Designing a minibinder against a bacterial DUF2190 family protein

The target is a bacterial protein of the DUF2190 family, possibly a single domain of it. Its binding site combines an exposed strand edge with a largely hydrophobic surface formed by neighbouring strands, helices and loops.

Target sequence: MAGKTTTWANDLLKLVFQAVPVANVADNAATSPLTNLYISLHTADPGVAGAQNTSEAAYTGYARVAVARSAVGWTVTGNSVSPAATIVFPAATAGSETETFWGIGVAATGAGTLLYSGSITPGIAVSNGVTPELTTSSTATES

The starting binder has 71 residues and meets the site with two strands and two helices.

Starting sequence: QDFTPEQRERGEDMLEGSTITMTLDFVQRDDDGGSGRRRRRVRATTTIDVSDMSPAQKEMLRRLMFDAAAQ

Structure prediction before any mutation:
């Protein structure tokens, strides 16, 4: 890894997670900039070519969780970002599955682009009455 | 848009040089537990190099990072 300064790492995280533009590099001045990121769960690896709905969770009640693309949704400190509040998925009311991957993408539903994904090991077993959560101890560190 | 070559190189370097390590802390709660102690925690760590992303993922990051609209 080349030596990235904390200032650049901070700028990148604020751009992606908080929609704060970086002047003369990335203005985020799109006509309709994204206002949310969406957190998803998956029963299998969506893969490098996968979309948000590839192998996505299907328990009864499941929906992606919107997190504001702003300082309301995320806390950026130095070169790290965390959710500003616990991300609570809907509780399952039926179904039985195991979530083995997570995703962060751009669309509320359907085949949106996954920006990030990764494995969950061991998987999260979900059946009636189970509520998956992602705590504020979760961090993403840019280097 | 009309970034100078230097400005564009900085923007592309920021994108291509991004490595993000995510340590996600999951909790699953079971409201049928009776005792309130049926919580399981799973910590998941993943390192993602932007250079290894799919073309679609990179294009979306470019849209988030570069002034690709409203020029």
């Amino acid at each position: 890894m080349a030596g990235k300064t904390t200032t650049w790492a901070n700028d990148l995280l604020k751009l992606v997670f908080q929609a704060v533009p970086v002047a003369n590099v990335a203005d985020n001045a799109a006509t309709s900039p994204l206002t949310n990121l969406y957190i998803s769960l998956h029963t299998a690896d969506p893969g490098v070519a996968g979309a948000q709905n590839t192998s996505e969770a299907a328990y009864t009640g499941y929906a992606r969780v919107a997190v504001a693309r702003s300082a309301v949704g995320w806390t950026v400190t130095g070169n790290s970002v965390s959710p500003a509040a616990t991300i609570v998925f809907p509780a399952a009311t039926a179904g039985s599955e195991t979530e083995t991957f997570w995703g962060i993408g751009v669309a509320a539903t359907g085949a949106g682009t996954l920006l990030y994904s990764g494995s969950i090991t061991p998987g999260i077993a979900v059946s009636n009455g189970v509520t998956p959560e992602l705590t504020t101890s979760s961090t993403a560190t840019e280097s | 848009q009309d970034f100078t070559p230097e400005q564009r190189e900085r923007g592309e370097d920021m994108l291509e040089g991004s490595t993000i390590t995510m340590t996600l802390d999951f909790v699953q709660r079971d409201d049928d537990g009776g005792s309130g102690r049926r919580r399981r925690r799973v910590r998941a760590t993943t390192t993602i190099d932007v250079s290894d992303m799919s073309p679609a993922q990179k294009e979306m990051l470019r849209r988030l990072m570069f002034d690709a609209a409203a020029q």

Every structure and outcome here comes from computation, not from measured binding. Each variant is compared with the parent, the best design so far. Substitutions always refer to the binder.

Is S18P+R29K predicted to strengthen or weaken binding? S18 hydrogen-bonds to target E142, while R29 pairs its backbone with target T131 and forms a salt bridge with E133. It is predicted to weaken binding greatly, leaving no reliable model of the complex. Proline lacks serine's hydroxyl and lysine has less reach than arginine, so either contact could suffer.

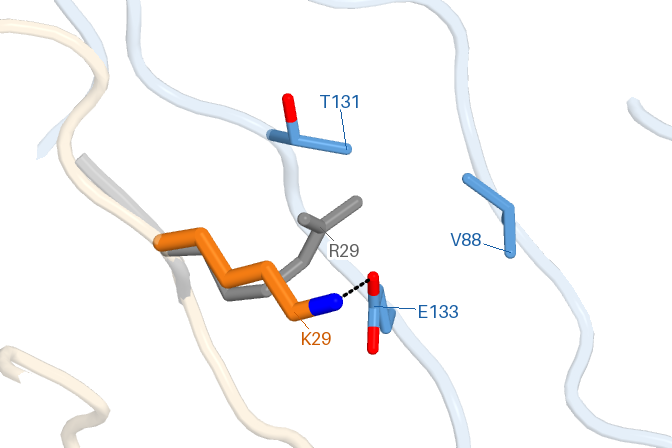
R29K near target T131 and E133, with the old side chain gray, the new one orange and target residues blue. The close-ups each come from a single predicted structure, whose polar contacts are dashed; only those that persist from model to model count as bonds in the text.

If you tried T23Y+F26H+A70M, what would you anticipate? T23 pairs with the backbone of target T139, F26 packs against target W102, I120, I124 and L134, and A70 grazes target T31. A steep decline is predicted, with no dependable binding arrangement. Polar histidine in that oily pocket is a plausible cause, though untested alone.

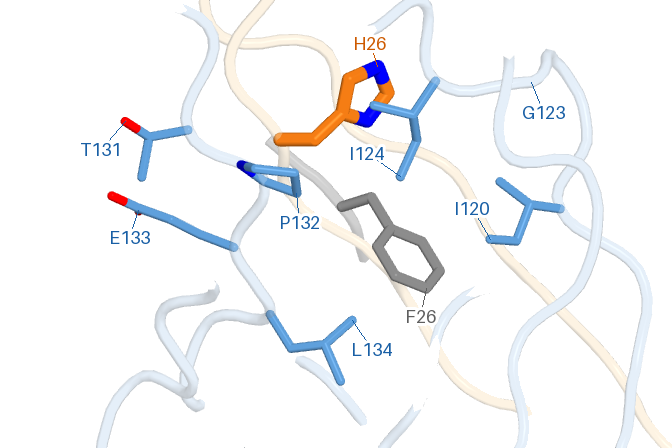
F26H among target I120, I124 and L134.

What does L24I+A44Y+M60I do to predicted affinity? L24 rests on target W102, L134 and S138, A44 lies near target I120, and M60 covers target V106, T113 and L115. It lowers it sharply, and the binder's placement becomes uncertain. Tyrosine may crowd alanine's space, or the branched isoleucines may fit poorly.

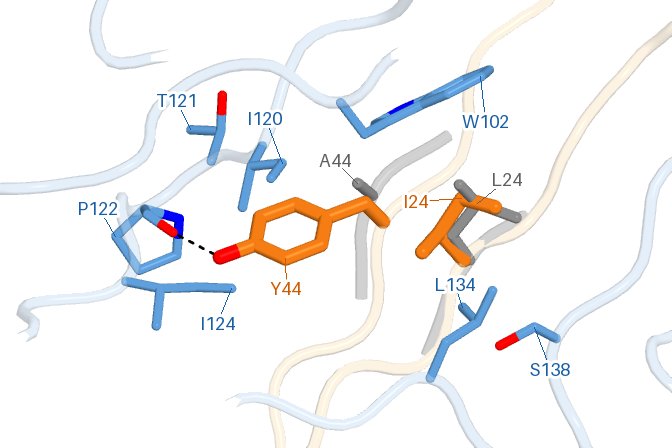
L24I and A44Y beside target W102, I120 and L134.

Assume Q7Y+L64Y is introduced: is binding predicted to drop? Q7 hydrogen-bonds to target N24, and L64 nestles against target L34, R69 and L115. Yes, it is predicted to drop, and no trustworthy complex emerges. A lost hydrogen bond or an ill-fitting ring at 64 could explain it.

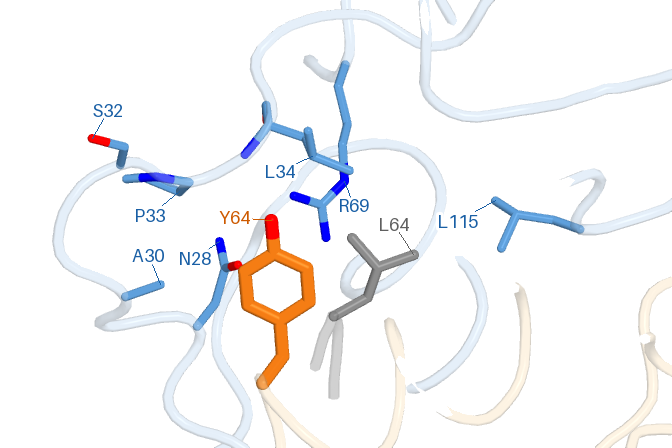
L64Y near target L34, R69 and L115, with the variant laid onto the parent's pose.

Is D25L+L61V expected to bind worse? D25 hydrogen-bonds to target T135 and S138 and touches S137, while L61 packs against target V16 and L115. Yes, far worse in the prediction, with no convincing fit. The shorter valine may leave a gap, but its effect cannot be separated from that of L25.

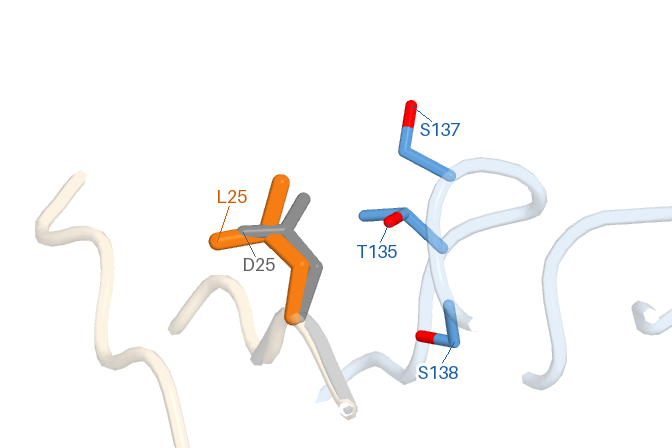
D25L beside target T135, S137 and S138.

Does L24I+L64V strengthen or weaken predicted binding? L24 contacts target W102 and L134, and L64 contacts target L34 and L115. It is predicted to weaken it, and the complex cannot be modelled reliably. Both new side chains stay hydrophobic but branch nearer the backbone, suggesting that shape matters at one or both positions.

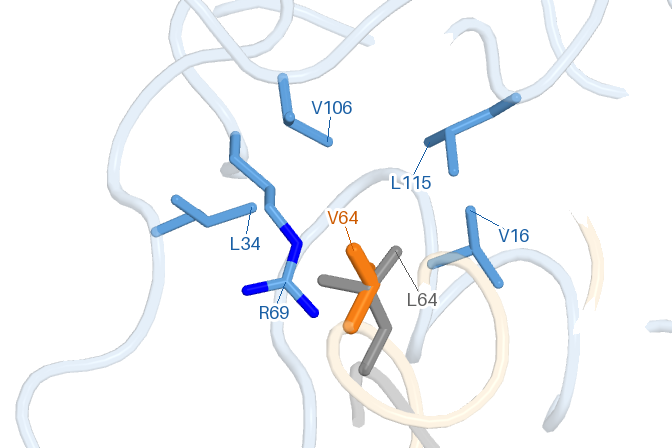
L64V near target L34, R69 and L115.

What would you expect from G11P+D25L+D67L? G11 brushes target V25, D25 bonds to target T135, and D67 sits against the like-charged target D27. The prediction is a large decline, without a credible bound structure. Proline may disrupt the first helix, masking any benefit from removing the charge repulsion.

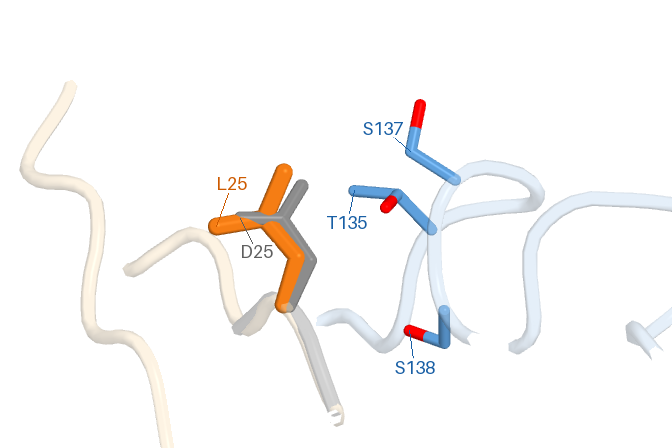
D25L with target T135, S137 and S138.

How does L24Q+D67E affect computed affinity? L24 lies against target W102 and L134, and D67 faces target D27. Computed affinity falls a long way, and the binding mode is unresolved. Glutamine probably suits the hydrophobic patch poorly, while glutamate keeps the negative charge.

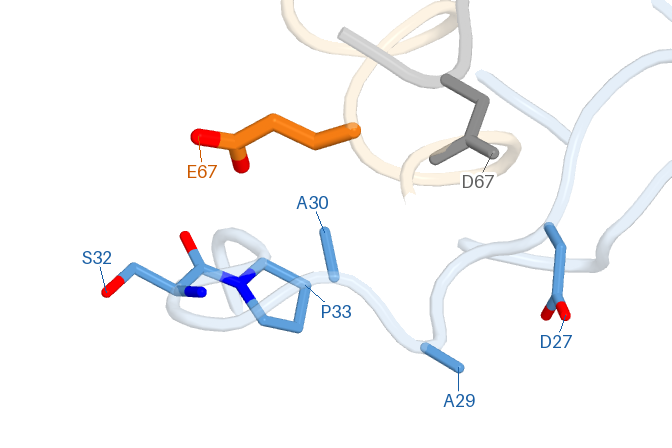
D67E near target D27, A29 and A30.

With D25Y+F66N, is binding predicted to drop? D25 uses both side chain and backbone to engage target T135, whereas F66 only skims target V25, A26 and D27. No, it is predicted to stay level, so the parent stands. Y25 keeps the backbone bonds to target T135 and S138, and N66 remains peripheral. Aspartate's own hydrogen bond therefore looks dispensable, and losing it is unlikely to explain the D25L results.

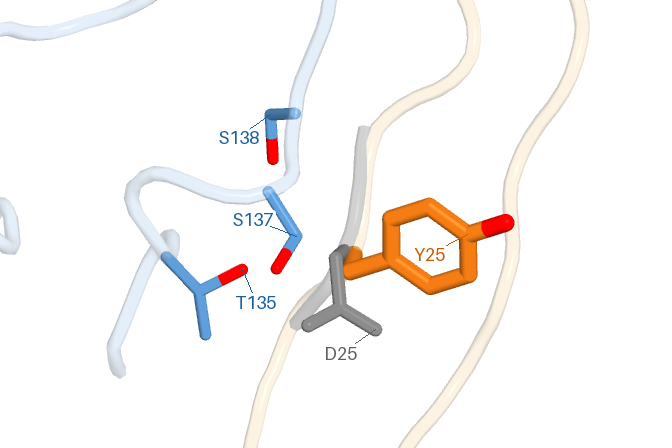
D25Y beside target T135, S137 and S138.

Is M14Y+S18T expected to bind worse? M14 packs against target W8 and L12, and S18 bonds to target E142. Yes, it is expected to bind much worse, and its position on the target is uncertain. Threonine retains a hydroxyl, so the rigid tyrosine replacing flexible methionine is perhaps the likelier culprit.

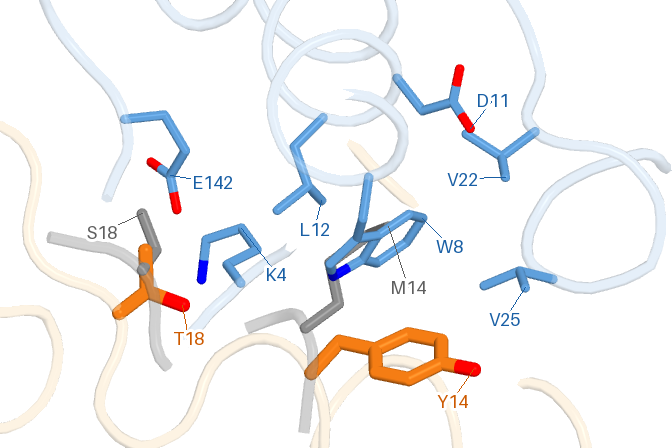
M14Y and S18T near target W8, L12 and E142.

Is M22F+A44T predicted to strengthen or weaken binding? M22 sits among target W102, I104, Y116 and A140, while A44 hardly reaches target W102, S119 and I120. It is predicted to strengthen binding and becomes the parent. F22 keeps methionine's partners and adds target F17, while T44 hydrogen-bonds to the backbone of target S119 and packs on I120. Fuller packing and the new bond may both help.

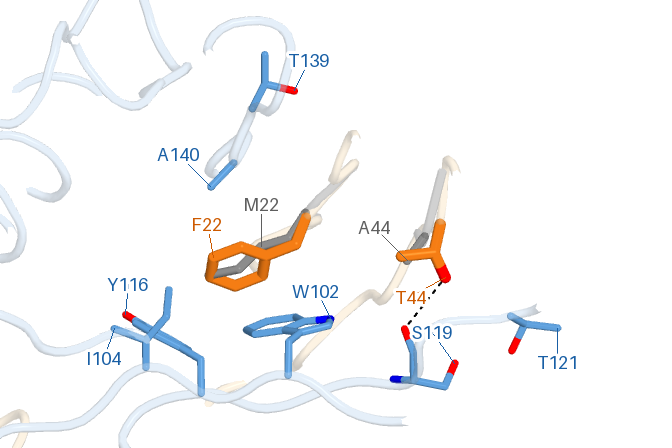
M22F and A44T among target W102, I104, Y116 and S119.

If you tried R10K+S18Q+F66L, what would you anticipate? S18 bonds to target E142, while R10 and F66 make only glancing contacts around target V25. A decline is predicted. Q18 still bonds to target E142, K10 packs on target V25, and L66 stays marginal. However, binder G17 loses its backbone bond to target K4 and the first helix's contacts shift, which may account for the cost.

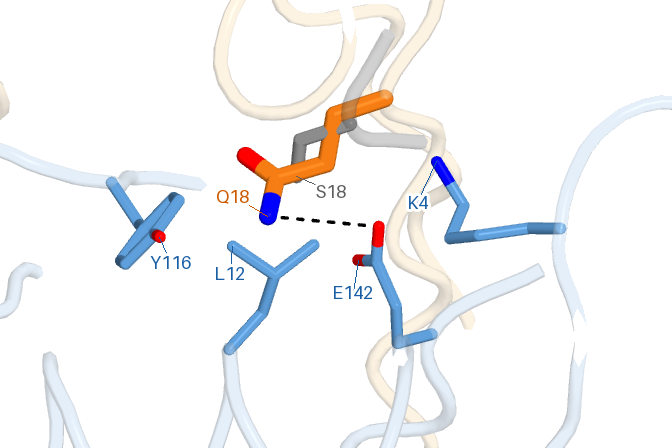
S18Q near target K4 and E142.

What does F22L+D25I+Q28M do to predicted affinity? F22 fills the pocket by target W102, D25 bonds to target T135, and Q28 touches target I124 and V130 and bonds to the backbone of A125. Predicted affinity holds steady, and the parent is kept. L22 retains only target W102 and A140, M28 loses its hydrogen bond, and I25 preserves the backbone pairing. New packing nearby, including binder F26 against target L41, may compensate.

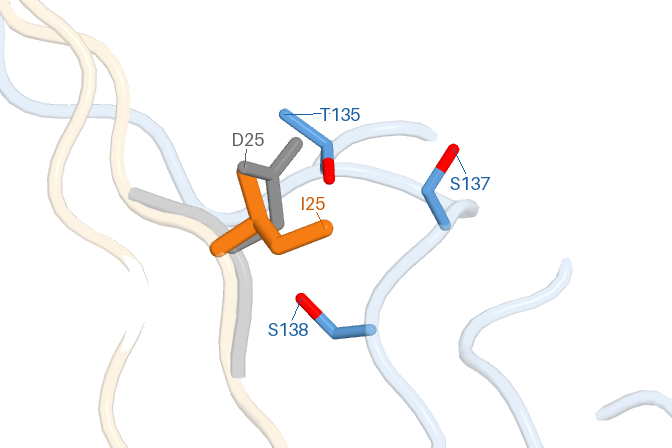
D25I beside target T135, S137 and S138.

Assume T23N+M60E is introduced: is binding predicted to drop? T23 pairs with target T139, and M60 lies across target V106, T113 and L115. No, it is predicted to rise, making this the parent. Both new residues keep the same partners, so the contacts do not explain the gain.

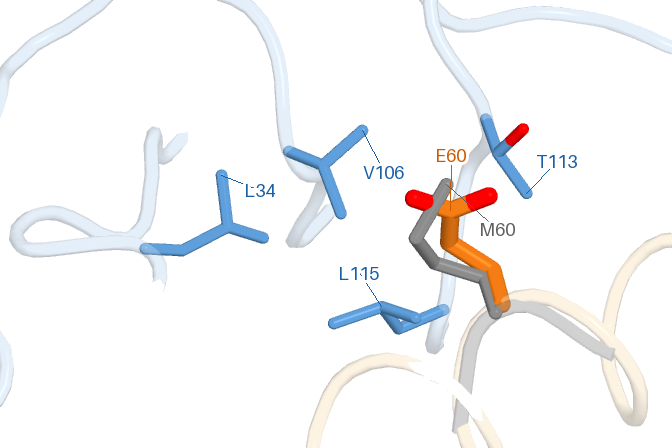
M60E near target V106, T113 and L115.

Is I48F+L64M expected to bind worse? I48 packs against target Y116, while L64 contacts target L34, R69 and L115. Yes, the prediction is worse. F48 still meets target Y116, and M64 keeps leucine's partners and adds target V16. The reason is unclear, though all three replacements of L64 have now appeared in poorer variants.

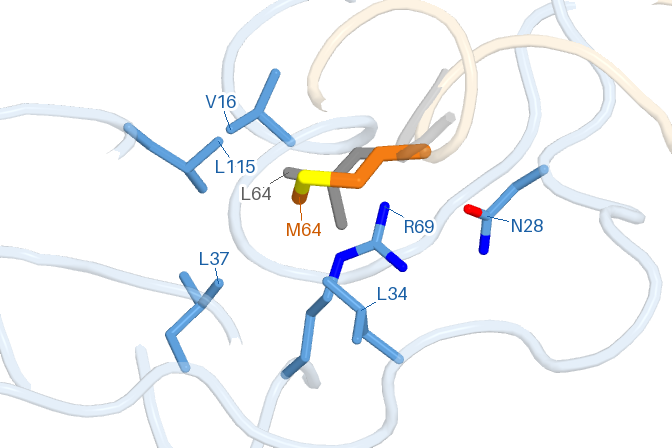
L64M among target V16, L34, R69 and L115.

Does D25E+V42I+M65F strengthen or weaken predicted binding? D25 bonds to target T135 and S138, V42 touches target P122, and M65 touches target L15. It is predicted to strengthen binding and is carried forward. E25 keeps the hydrogen bonds, I42 additionally reaches target I124, and F65 adds target A26. The larger hydrophobic side chains plausibly fill spare room, though neither is tested alone.

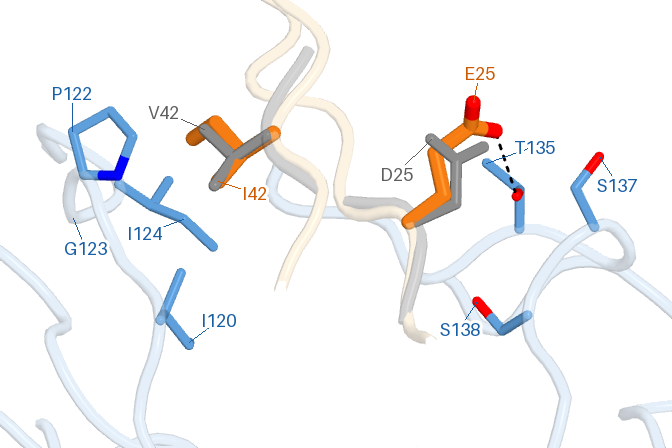
D25E and V42I near target T135, P122 and I124.

The best design overall carries M22F+T23N+D25E+V42I+A44T+M60E+M65F. Its interface is confidently modelled, and it is predicted to bind far better than the start.

Final sequence: QDFTPEQRERGEDMLEGSTITFNLEFVQRDDDGGSGRRRRRIRTTTTIDVSDMSPAQKEELRRLFFDAAAQ

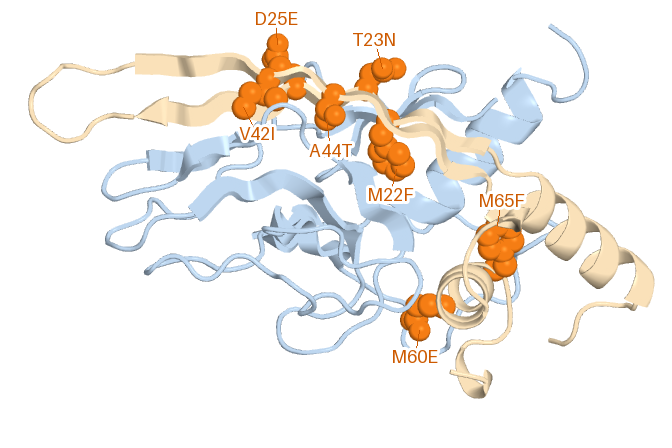
The final complex, with the target pale blue, the binder pale orange and side chains that differ from the start as orange spheres.

For this target, the predictions favor a binder whose residues 19 to 31 pair their backbone along target G129 to S143. Hydrophobic side chains at binder 20, 22, 24 and 26 cover the surface around target W102, Y116 and L134, with phenylalanine at 22 and 26 and leucine at 24. Position 25 is more permissive, accommodating glutamate, tyrosine or isoleucine. The second strand does well with isoleucine at 42 and a small hydrogen-bonding threonine at 44. The helices contribute methionine at 14, leucines at 61 and 64, and phenylalanine at 65, while 60 accepts glutamate. Binder S18 and R29 supply polar partners for target E142 and E133.

Because substitutions always come in groups, the cautions are tentative. The predictions disfavor polar residues at 24 or 26, proline at 11 or 18, tyrosine at 14 or 44, and reshaping the leucines at 24, 61 and 64, even with other hydrophobic residues.